An aspartate on a helix of the DUF4351 domain-containing protein from Clostridium draws side chains from both halves of the antibody Fv examined here. More carboxylates lie around it, along with a leucine, a tyrosine and a lysine.

Target sequence: MKQKVRKETEKETRKQERENIRLKDIERVKNLLTKKFGVLNNGYNKKIEGLDSDTLNLIIDDILDVENIKDLEKYFL

Starting Fv: VH: QVQLVESGGGLVKPGGSLRLSCAASGFTVYDKHMTWIRQAPGQGLEWVSYIKALTDDTYYADSVKGRFTISRDNAKNSLFLQMNSLRVEDTAVYYCARVGPSRALNVWGQGTTVTVSS VL: DIQMTQSPSSLSASVGDRVTITCRASQSIKQFVNWYQQKPGKAPKLLIYAADTLQSGVPSRFSGSGSGTDFTLTISSLQPEDFATYYCQQGGPSYHLTFGQGTRLEIK

Predicted starting complex, target first:
């Protein structure tokens, strides 16, 4: 019983840590895109908020080479 | 003109070490994600190691982790691969490459040959 | 790691033929697949990135398509200089960049 409760608590903590990282990455993507392209419309903000961490990291990696915000549409699919 | 030139390959015995160099021109290595790819004789392409732009975060294939180290020297505008504890299966042509969008490899060097043999 | 499986492993074709090479990922990589051409004794050359975006300087007879797990490289009218080995590569969620095993395209 104690070990089962410990395992479930550790699983929930790791899940929350991954979500916190994702939320931080969302804000980083928004900040980078705003610096490069100016204020983002609500459509782009919502799409960014729905992305997984791997896609967010790919946008962060690619941002220096993105010349037009419309080039990001492949990341939202 | 964008160019990558590898050097430092050669013949080495198992257990030995080599350091590969990759000199870049036409762009700043620090500003780009960079990678090493290898190709054993008659075989396909295999990823070896990756270094991120600006942060120097590094990643390695499981087959080389703990033995190989990717690094760069911004003053020399160069990428390096330190290879320790070499094995026969490390025998390959080694390419450095620049990483672009979609993590595509948009610039390649000509390669340098590493032969690990008794 | 994400496995990339190319088909066919080799194929023979004539100048002027339409050629199709496929690549399947072991899990979804969205559109983040890249295609390379390699001639003997030379480094690979990027043809297409992000499934369907043509690299600068690559002839328009090359095209790519697909999303998710299934991807296609097409050469609309084969030229003599197109006989080479072709590789797909995933650039998706991880830094472990995996390549297909290659497709050798030979003159018939």

All structures are computed, and each change in binding reflects a prediction model's rating of the interface rather than a measurement. Antibody residues are marked HC (heavy chain) or LC (light chain) and numbered sequentially along each chain; unmarked residues belong to the target. The starting Fv is the first running best.

The first mutant, LC Phe32Glu, replaces a CDR-L1 ring that rests against Leu58 and Tyr75. The modelled interface deteriorates sharply. No reliable pose emerges, plausibly because a carboxylate is a poor cover for these largely nonpolar side chains.

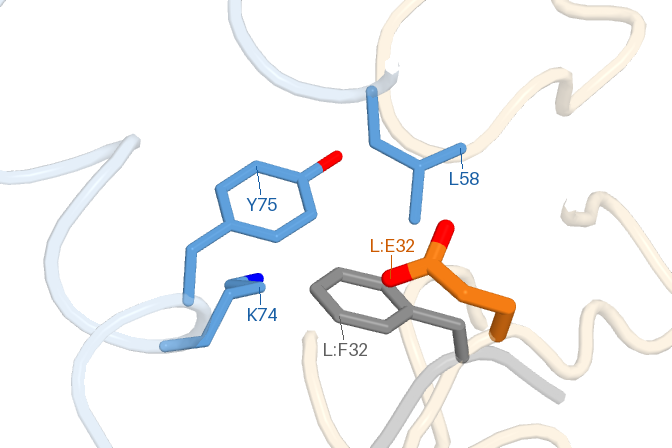
LC Phe32Glu, with the old side chain gray, the new one orange and target Leu58, Lys74 and Tyr75 blue. Only one of the repeated predictions is pictured each time, with dashes for its possible hydrogen bonds; the text follows the consensus of the predictions, so the two can differ.

HC Pro101Lys + HC Arg103Leu alters CDR-H3, where the proline touches Asp65 and the arginine lies against Leu58 while pairing with Asp61. The combination is predicted to be damaging. The lysine hydrogen-bonds to the Asp65 backbone and pairs with Asp71, and the leucine still meets Leu58. Loss of the arginine's salt bridge and of the LC Thr53 hydrogen bond to Lys74 may outweigh the gains.

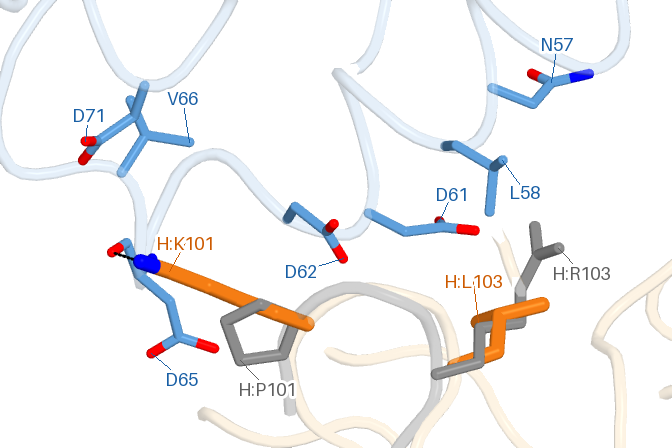
HC Pro101Lys + HC Arg103Leu near Leu58, Asp61, Asp65 and Asp71.

LC Phe32Tyr adds a hydroxyl to the ring covering Leu58 and Tyr75. This swap is predicted to be severely damaging. The Fv cannot be placed with confidence, perhaps because the patch accommodates a polar tip poorly.

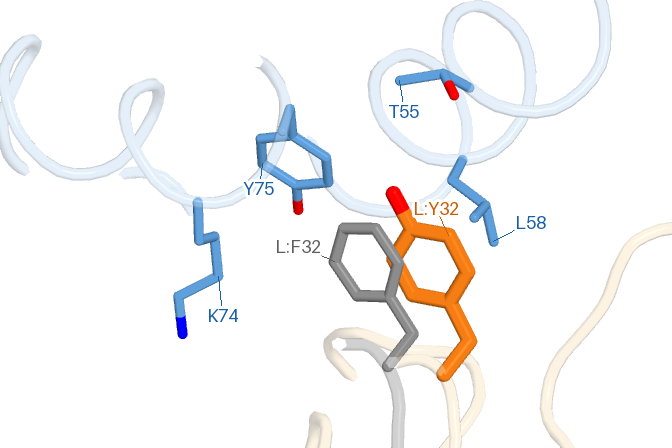
LC Phe32Tyr beside Thr55, Leu58, Lys74 and Tyr75.

HC Ala104Arg + LC Ser94Arg changes CDR-H3 and CDR-L3 residues that have no persistent target contact. The modelled interface improves, and both swaps enter the running best. Neither arginine finds a steady partner, although HC Pro101 now touches Asp62 and LC Thr53 loses its bond to Lys74. The contacts do not clearly explain the gain; longer-range attraction to the acidic site is one possibility.

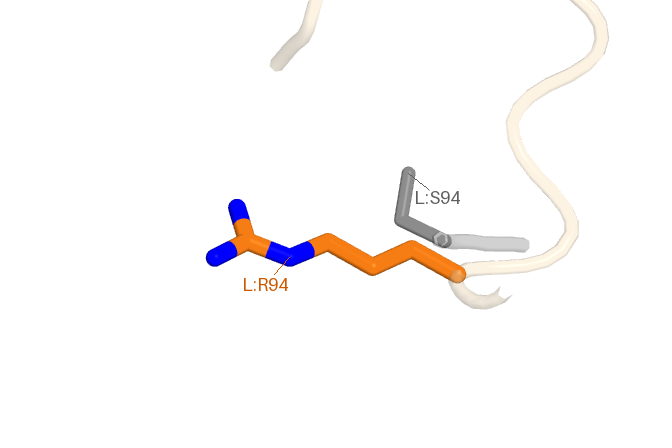
LC Ser94Arg, with no target residue near enough to draw.

In HC Arg103Trp + LC Thr53Ala, the outgoing arginine engages Leu58 and Asp61, whereas the CDR-L2 threonine only grazes Lys74. The modelled interface deteriorates greatly, leaving no dependable pose. Exchanging a flexible cation for a bulky neutral ring is a plausible cause, but neither swap is tested alone.

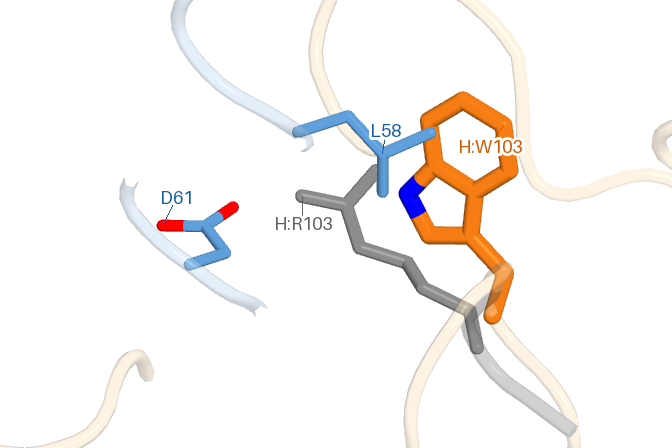
HC Arg103Trp with Leu58 and Asp61.

LC Phe32Tyr + LC Asp52Gly changes the ring on Leu58 and Tyr75 and removes a CDR-L2 carboxylate paired with Lys74. The mutant is predicted to be highly damaging, and its placement is uncertain. The tyrosine alone had this effect on the starting Fv, so the cost of losing the salt bridge is unknown.

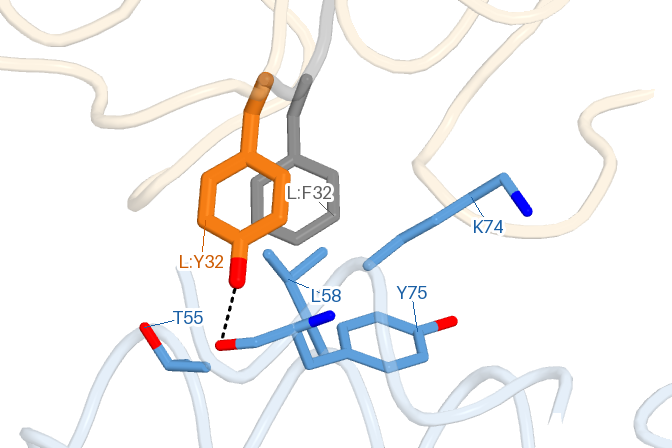
LC Phe32Tyr among Thr55, Leu58, Lys74 and Tyr75.

HC Lys52Tyr replaces the CDR-H2 lysine that forms a salt bridge with Asp61. Here the modelled interface deteriorates. The tyrosine lies against Asp61 and hydrogen-bonds to it, but bonds from LC Tyr95 to Asp61 and from the LC Ala50 backbone to Lys74 disappear. In this setting, a neutral contact apparently fails to repay those losses and the missing charge.

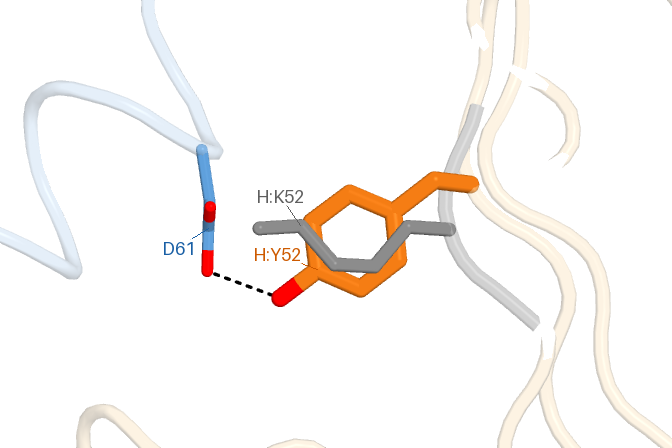
HC Lys52Tyr next to Asp61.

HC Arg103Tyr + LC Pro93Ser exchanges the arginine spanning Leu58 and Asp61 and a CDR-L3 proline resting on Asp54. Together they are predicted to be very damaging, with no trustworthy pose. The result fits a need for arginine at HC position 103, although the serine may contribute.

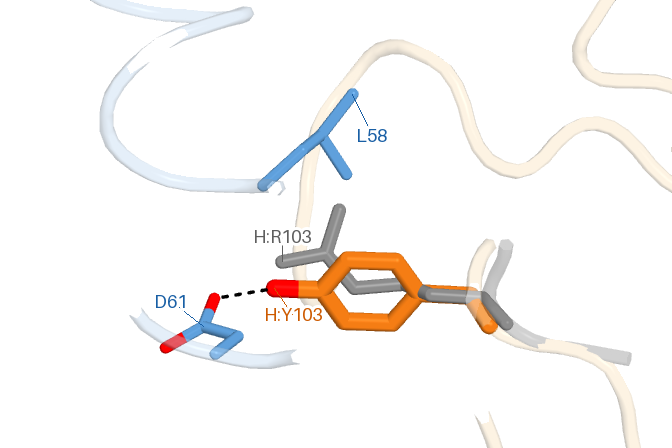
HC Arg103Tyr beside Leu58 and Asp61.

LC Phe32Tyr is next made alone on the running best, where the phenylalanine still covers Leu58 and Tyr75. The modelled interface deteriorates, though a pose is obtained. The tyrosine keeps Leu58 but loses Tyr75, and Lys74 bonds to LC Thr53 instead of the LC Ala50 backbone. The hydroxyl probably disturbs how the ring sits.

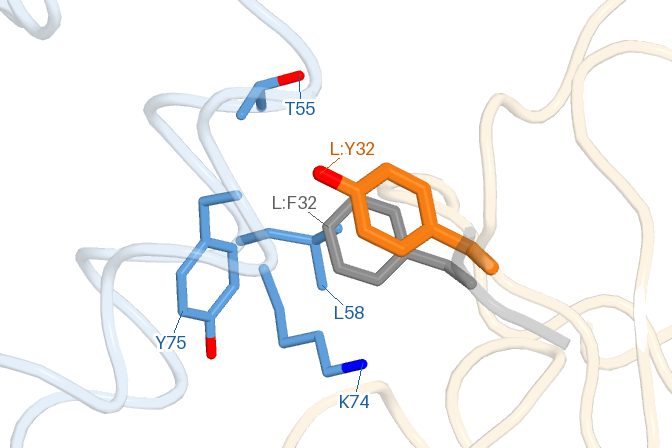
LC Phe32Tyr with Thr55, Leu58, Lys74 and Tyr75.

HC Lys52His + LC Tyr95His alters partners of Asp61: the lysine supplies a salt bridge, and the CDR-L3 tyrosine a hydrogen bond and packing. The pair is predicted to be strongly damaging. Both histidines hydrogen-bond to Asp61, while LC Ala50 loses its backbone bond to Lys74. Shorter and mostly neutral, histidine probably replaces neither the charge nor the packing.

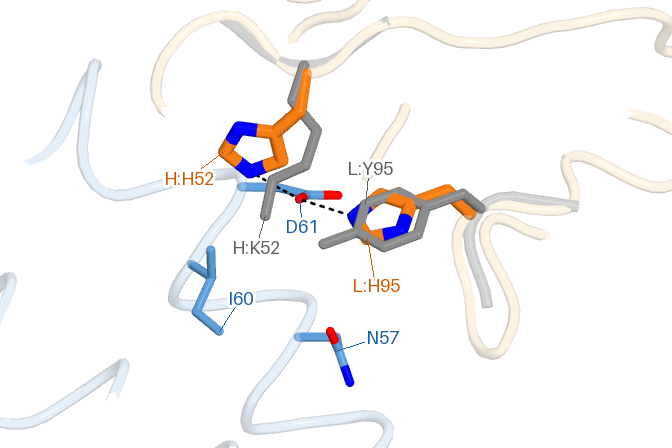
HC Lys52His + LC Tyr95His near Asn57, Ile60 and Asp61, with the old binder superposed on the new pose.

LC Pro93Lys replaces the proline lying against Asp54. The swap is predicted to be advantageous and joins the running best. The lysine preserves the packing and adds a salt bridge to Asp54, and LC Thr53 regains its bond to Lys74. Matching the charge of this carboxylate is the likely benefit.

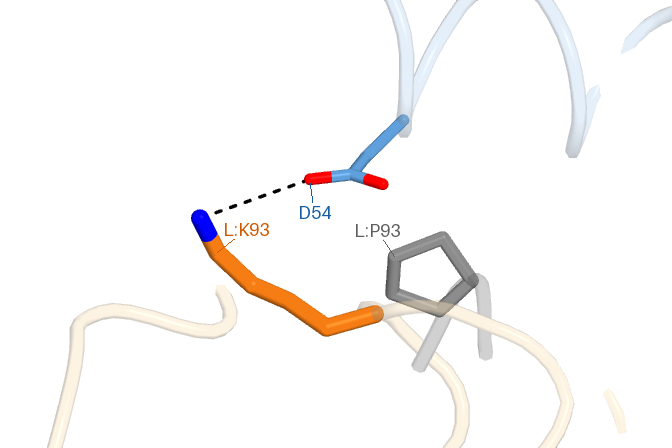
LC Pro93Lys beside Asp54.

HC Ser102Phe enlarges a CDR-H3 residue whose backbone hydrogen-bonds to Asp62. The modelled interface improves, making this mutant the running best. The backbone bond survives, and the ring settles against Lys74 and Tyr75, probably burying more nonpolar surface. Elsewhere, LC Lys30 pairs with target Asp52 and LC Phe32 reaches Thr55, while HC Leu54 leaves Leu64 and the LC Thr53 bond to Lys74 lapses.

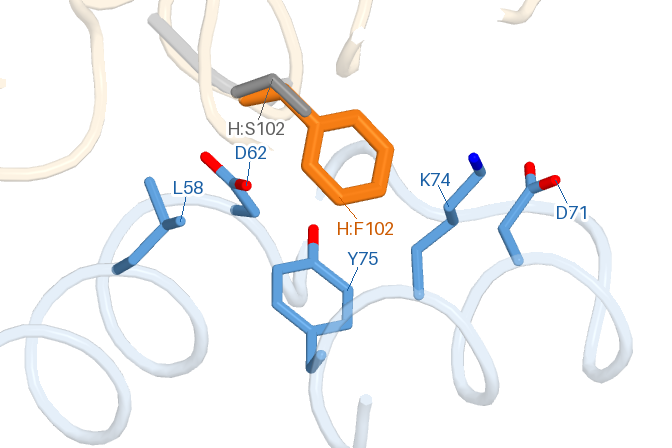
HC Ser102Phe near Asp62, Lys74 and Tyr75.

HC Pro101Asn + LC Phe32Tyr changes a proline touching Asp62, Asp65 and Val66 and a ring touching Thr55, Leu58 and Tyr75. This mutant is predicted to be damaging. The asparagine loses Val66 and the tyrosine retains only Leu58. LC Ala50 also parts from Lys74, whose backbone gains a bond to LC Gln31. Reduced packing at either swapped position could be responsible.

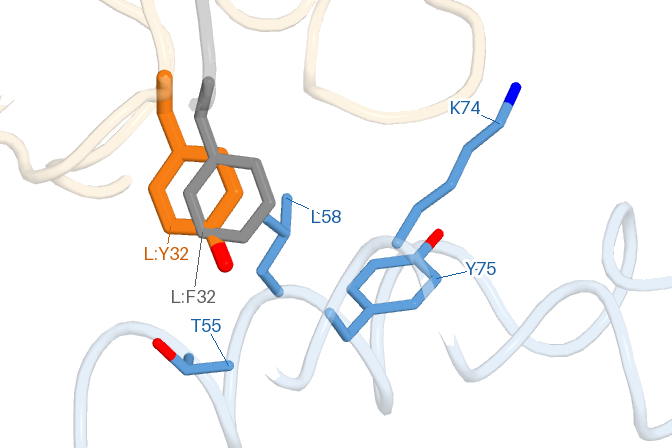
LC Phe32Tyr alongside Thr55, Leu58, Lys74 and Tyr75.

LC Thr53Ser removes a methyl group from a residue in marginal contact with Lys74. The swap is predicted to be tolerated, with essentially no change, and is not carried forward. The serine hydrogen-bonds to Lys74, suggesting that this bond adds little.

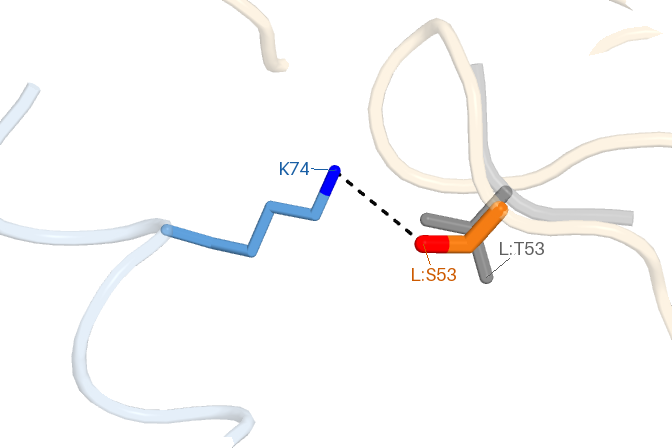
LC Thr53Ser next to Lys74.

HC Lys52Tyr + LC Gly91Ser replaces the lysine paired with Asp61 and a CDR-L3 glycine that brushes Leu58. The modelled interface improves, and the running best takes both swaps. The tyrosine packs and hydrogen-bonds at Asp61, while the serine only skims Leu58. HC Arg103 switches its salt bridge from Asp61 to Asp62 and bonds to Tyr75, and HC Leu54 returns to Leu64. Packing of HC His33 on Asp61 and LC Phe32 on Thr55 is lost. Because the tyrosine alone was unfavorable earlier, the gain may depend on the serine, the intervening swaps or both.

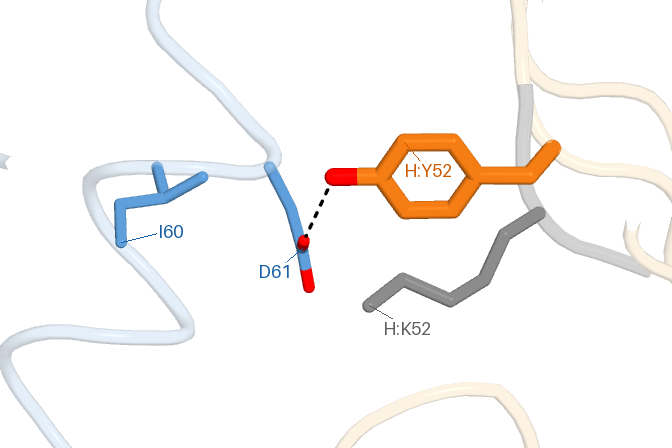
HC Lys52Tyr with Ile60 and Asp61.

LC Ala50Glu + LC Thr53Ser modifies CDR-L2, where the alanine rests on Lys74 and the threonine scarcely reaches it. The modelled interface deteriorates steeply. The glutamate touches Lys74 and makes a backbone hydrogen bond but no salt bridge. Bonds from HC Arg103 to Tyr75 and from LC Gln31 to the Lys74 backbone vanish. Since the serine was tolerated earlier, the larger, acidic glutamate is the likelier cause.

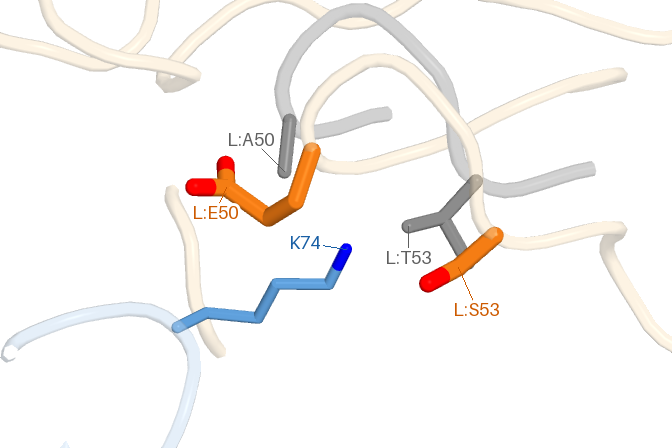
LC Ala50Glu + LC Thr53Ser around Lys74.

HC Phe102Glu + LC Lys93Tyr removes the ring on Lys74 and Tyr75 and the lysine paired with Asp54. These swaps are predicted to be severely damaging. The glutamate pairs with Lys74 but loses Tyr75 and sits near the like charge of Asp62, while the tyrosine hardly meets Asp54. HC Arg103 reverts to Asp61, HC Pro101 loses Asp62 and Val66, and HC Arg104 approaches the positive Lys74. Repulsion and lost contacts probably both contribute.

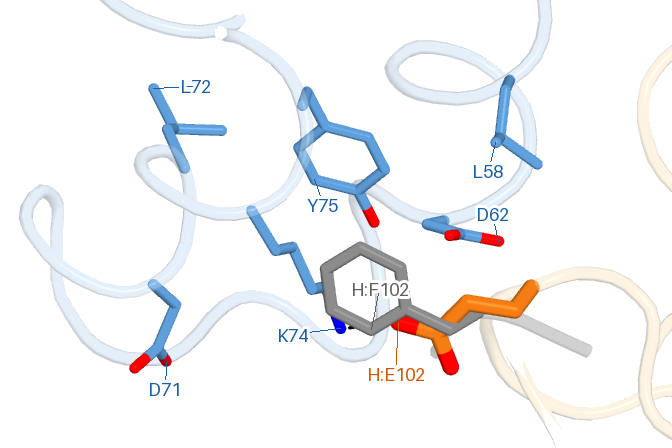
HC Phe102Glu near Asp62, Asp71, Lys74 and Tyr75.

HC Tyr52Arg + HC Phe102Pro exchanges the tyrosine on Asp61 and the phenylalanine that covers Lys74 and Tyr75 while its backbone bonds to Asp62. The modelled interface deteriorates. The arginine pairs with Asp61 but nears target Arg28. Proline, lacking an amide hydrogen, loses the Asp62 bond and touches only Leu58, and HC Arg103 gives up Asp62 and Tyr75 for Asp61. Either swap could account for the decline.

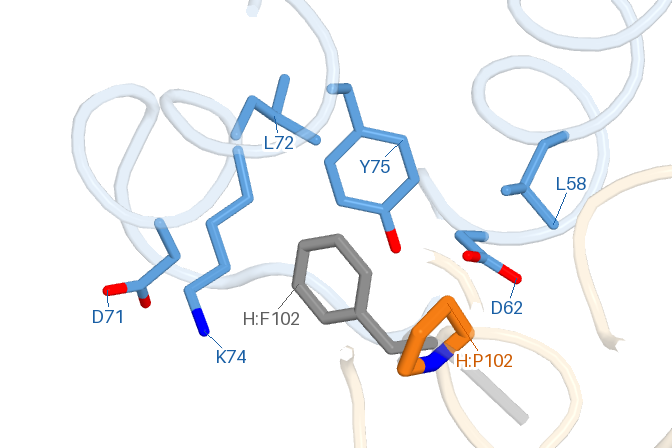
HC Phe102Pro near Leu58, Asp62, Lys74 and Tyr75.

The best design overall carries HC Lys52Tyr + HC Ser102Phe + HC Ala104Arg + LC Gly91Ser + LC Pro93Lys + LC Ser94Arg. Its interface is modelled with confidence and predicted to be far better than that of the starting Fv.

Final Fv: VH: QVQLVESGGGLVKPGGSLRLSCAASGFTVYDKHMTWIRQAPGQGLEWVSYIYALTDDTYYADSVKGRFTISRDNAKNSLFLQMNSLRVEDTAVYYCARVGPFRRLNVWGQGTTVTVSS VL: DIQMTQSPSSLSASVGDRVTITCRASQSIKQFVNWYQQKPGKAPKLLIYAADTLQSGVPSRFSGSGSGTDFTLTISSLQPEDFATYYCQQSGKRYHLTFGQGTRLEIK

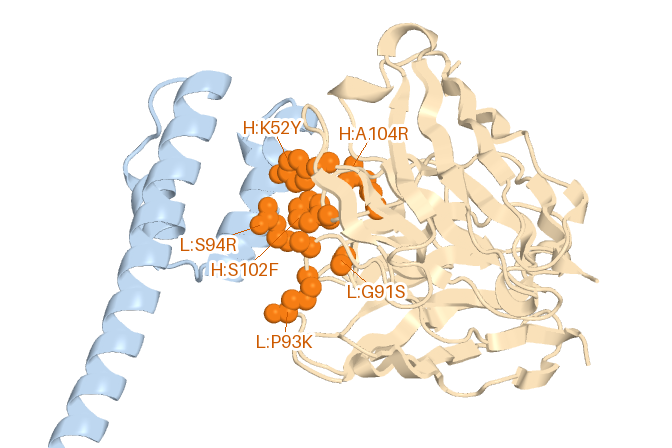
The final complex, with the target pale blue, the Fv pale orange and side chains that differ from the start as orange spheres.

The predictions favor a binder that meets the target's aspartates with positive side chains. In the final model, LC Lys30 pairs with target Asp52, LC Lys93 with Asp54, HC Arg103 with Asp62 and HC Lys32 with Asp65. LC Arg94, initially without a partner, pairs with Asp61 and rests on Asn57, while LC Asp52 answers the target's Lys74. Nonpolar packing completes the site, with phenylalanine favored at LC position 32, on Leu58 and Tyr75, and at HC position 102, on Lys74 and Tyr75 with its backbone bonded to Asp62. HC Pro101 covers Asp62, Asp65 and Val66. Tyrosine at HC position 52 suits Asp61 only alongside other swaps, and LC position 53 accepts threonine or serine.

The clearest change to avoid is a hydroxyl or carboxylate at LC position 32. On the weaker evidence of paired swaps, the predictions also disfavor replacing HC Arg103, offering histidines to Asp61, placing proline at HC position 102, and adding glutamate there or at LC position 50, even with Lys74 nearby.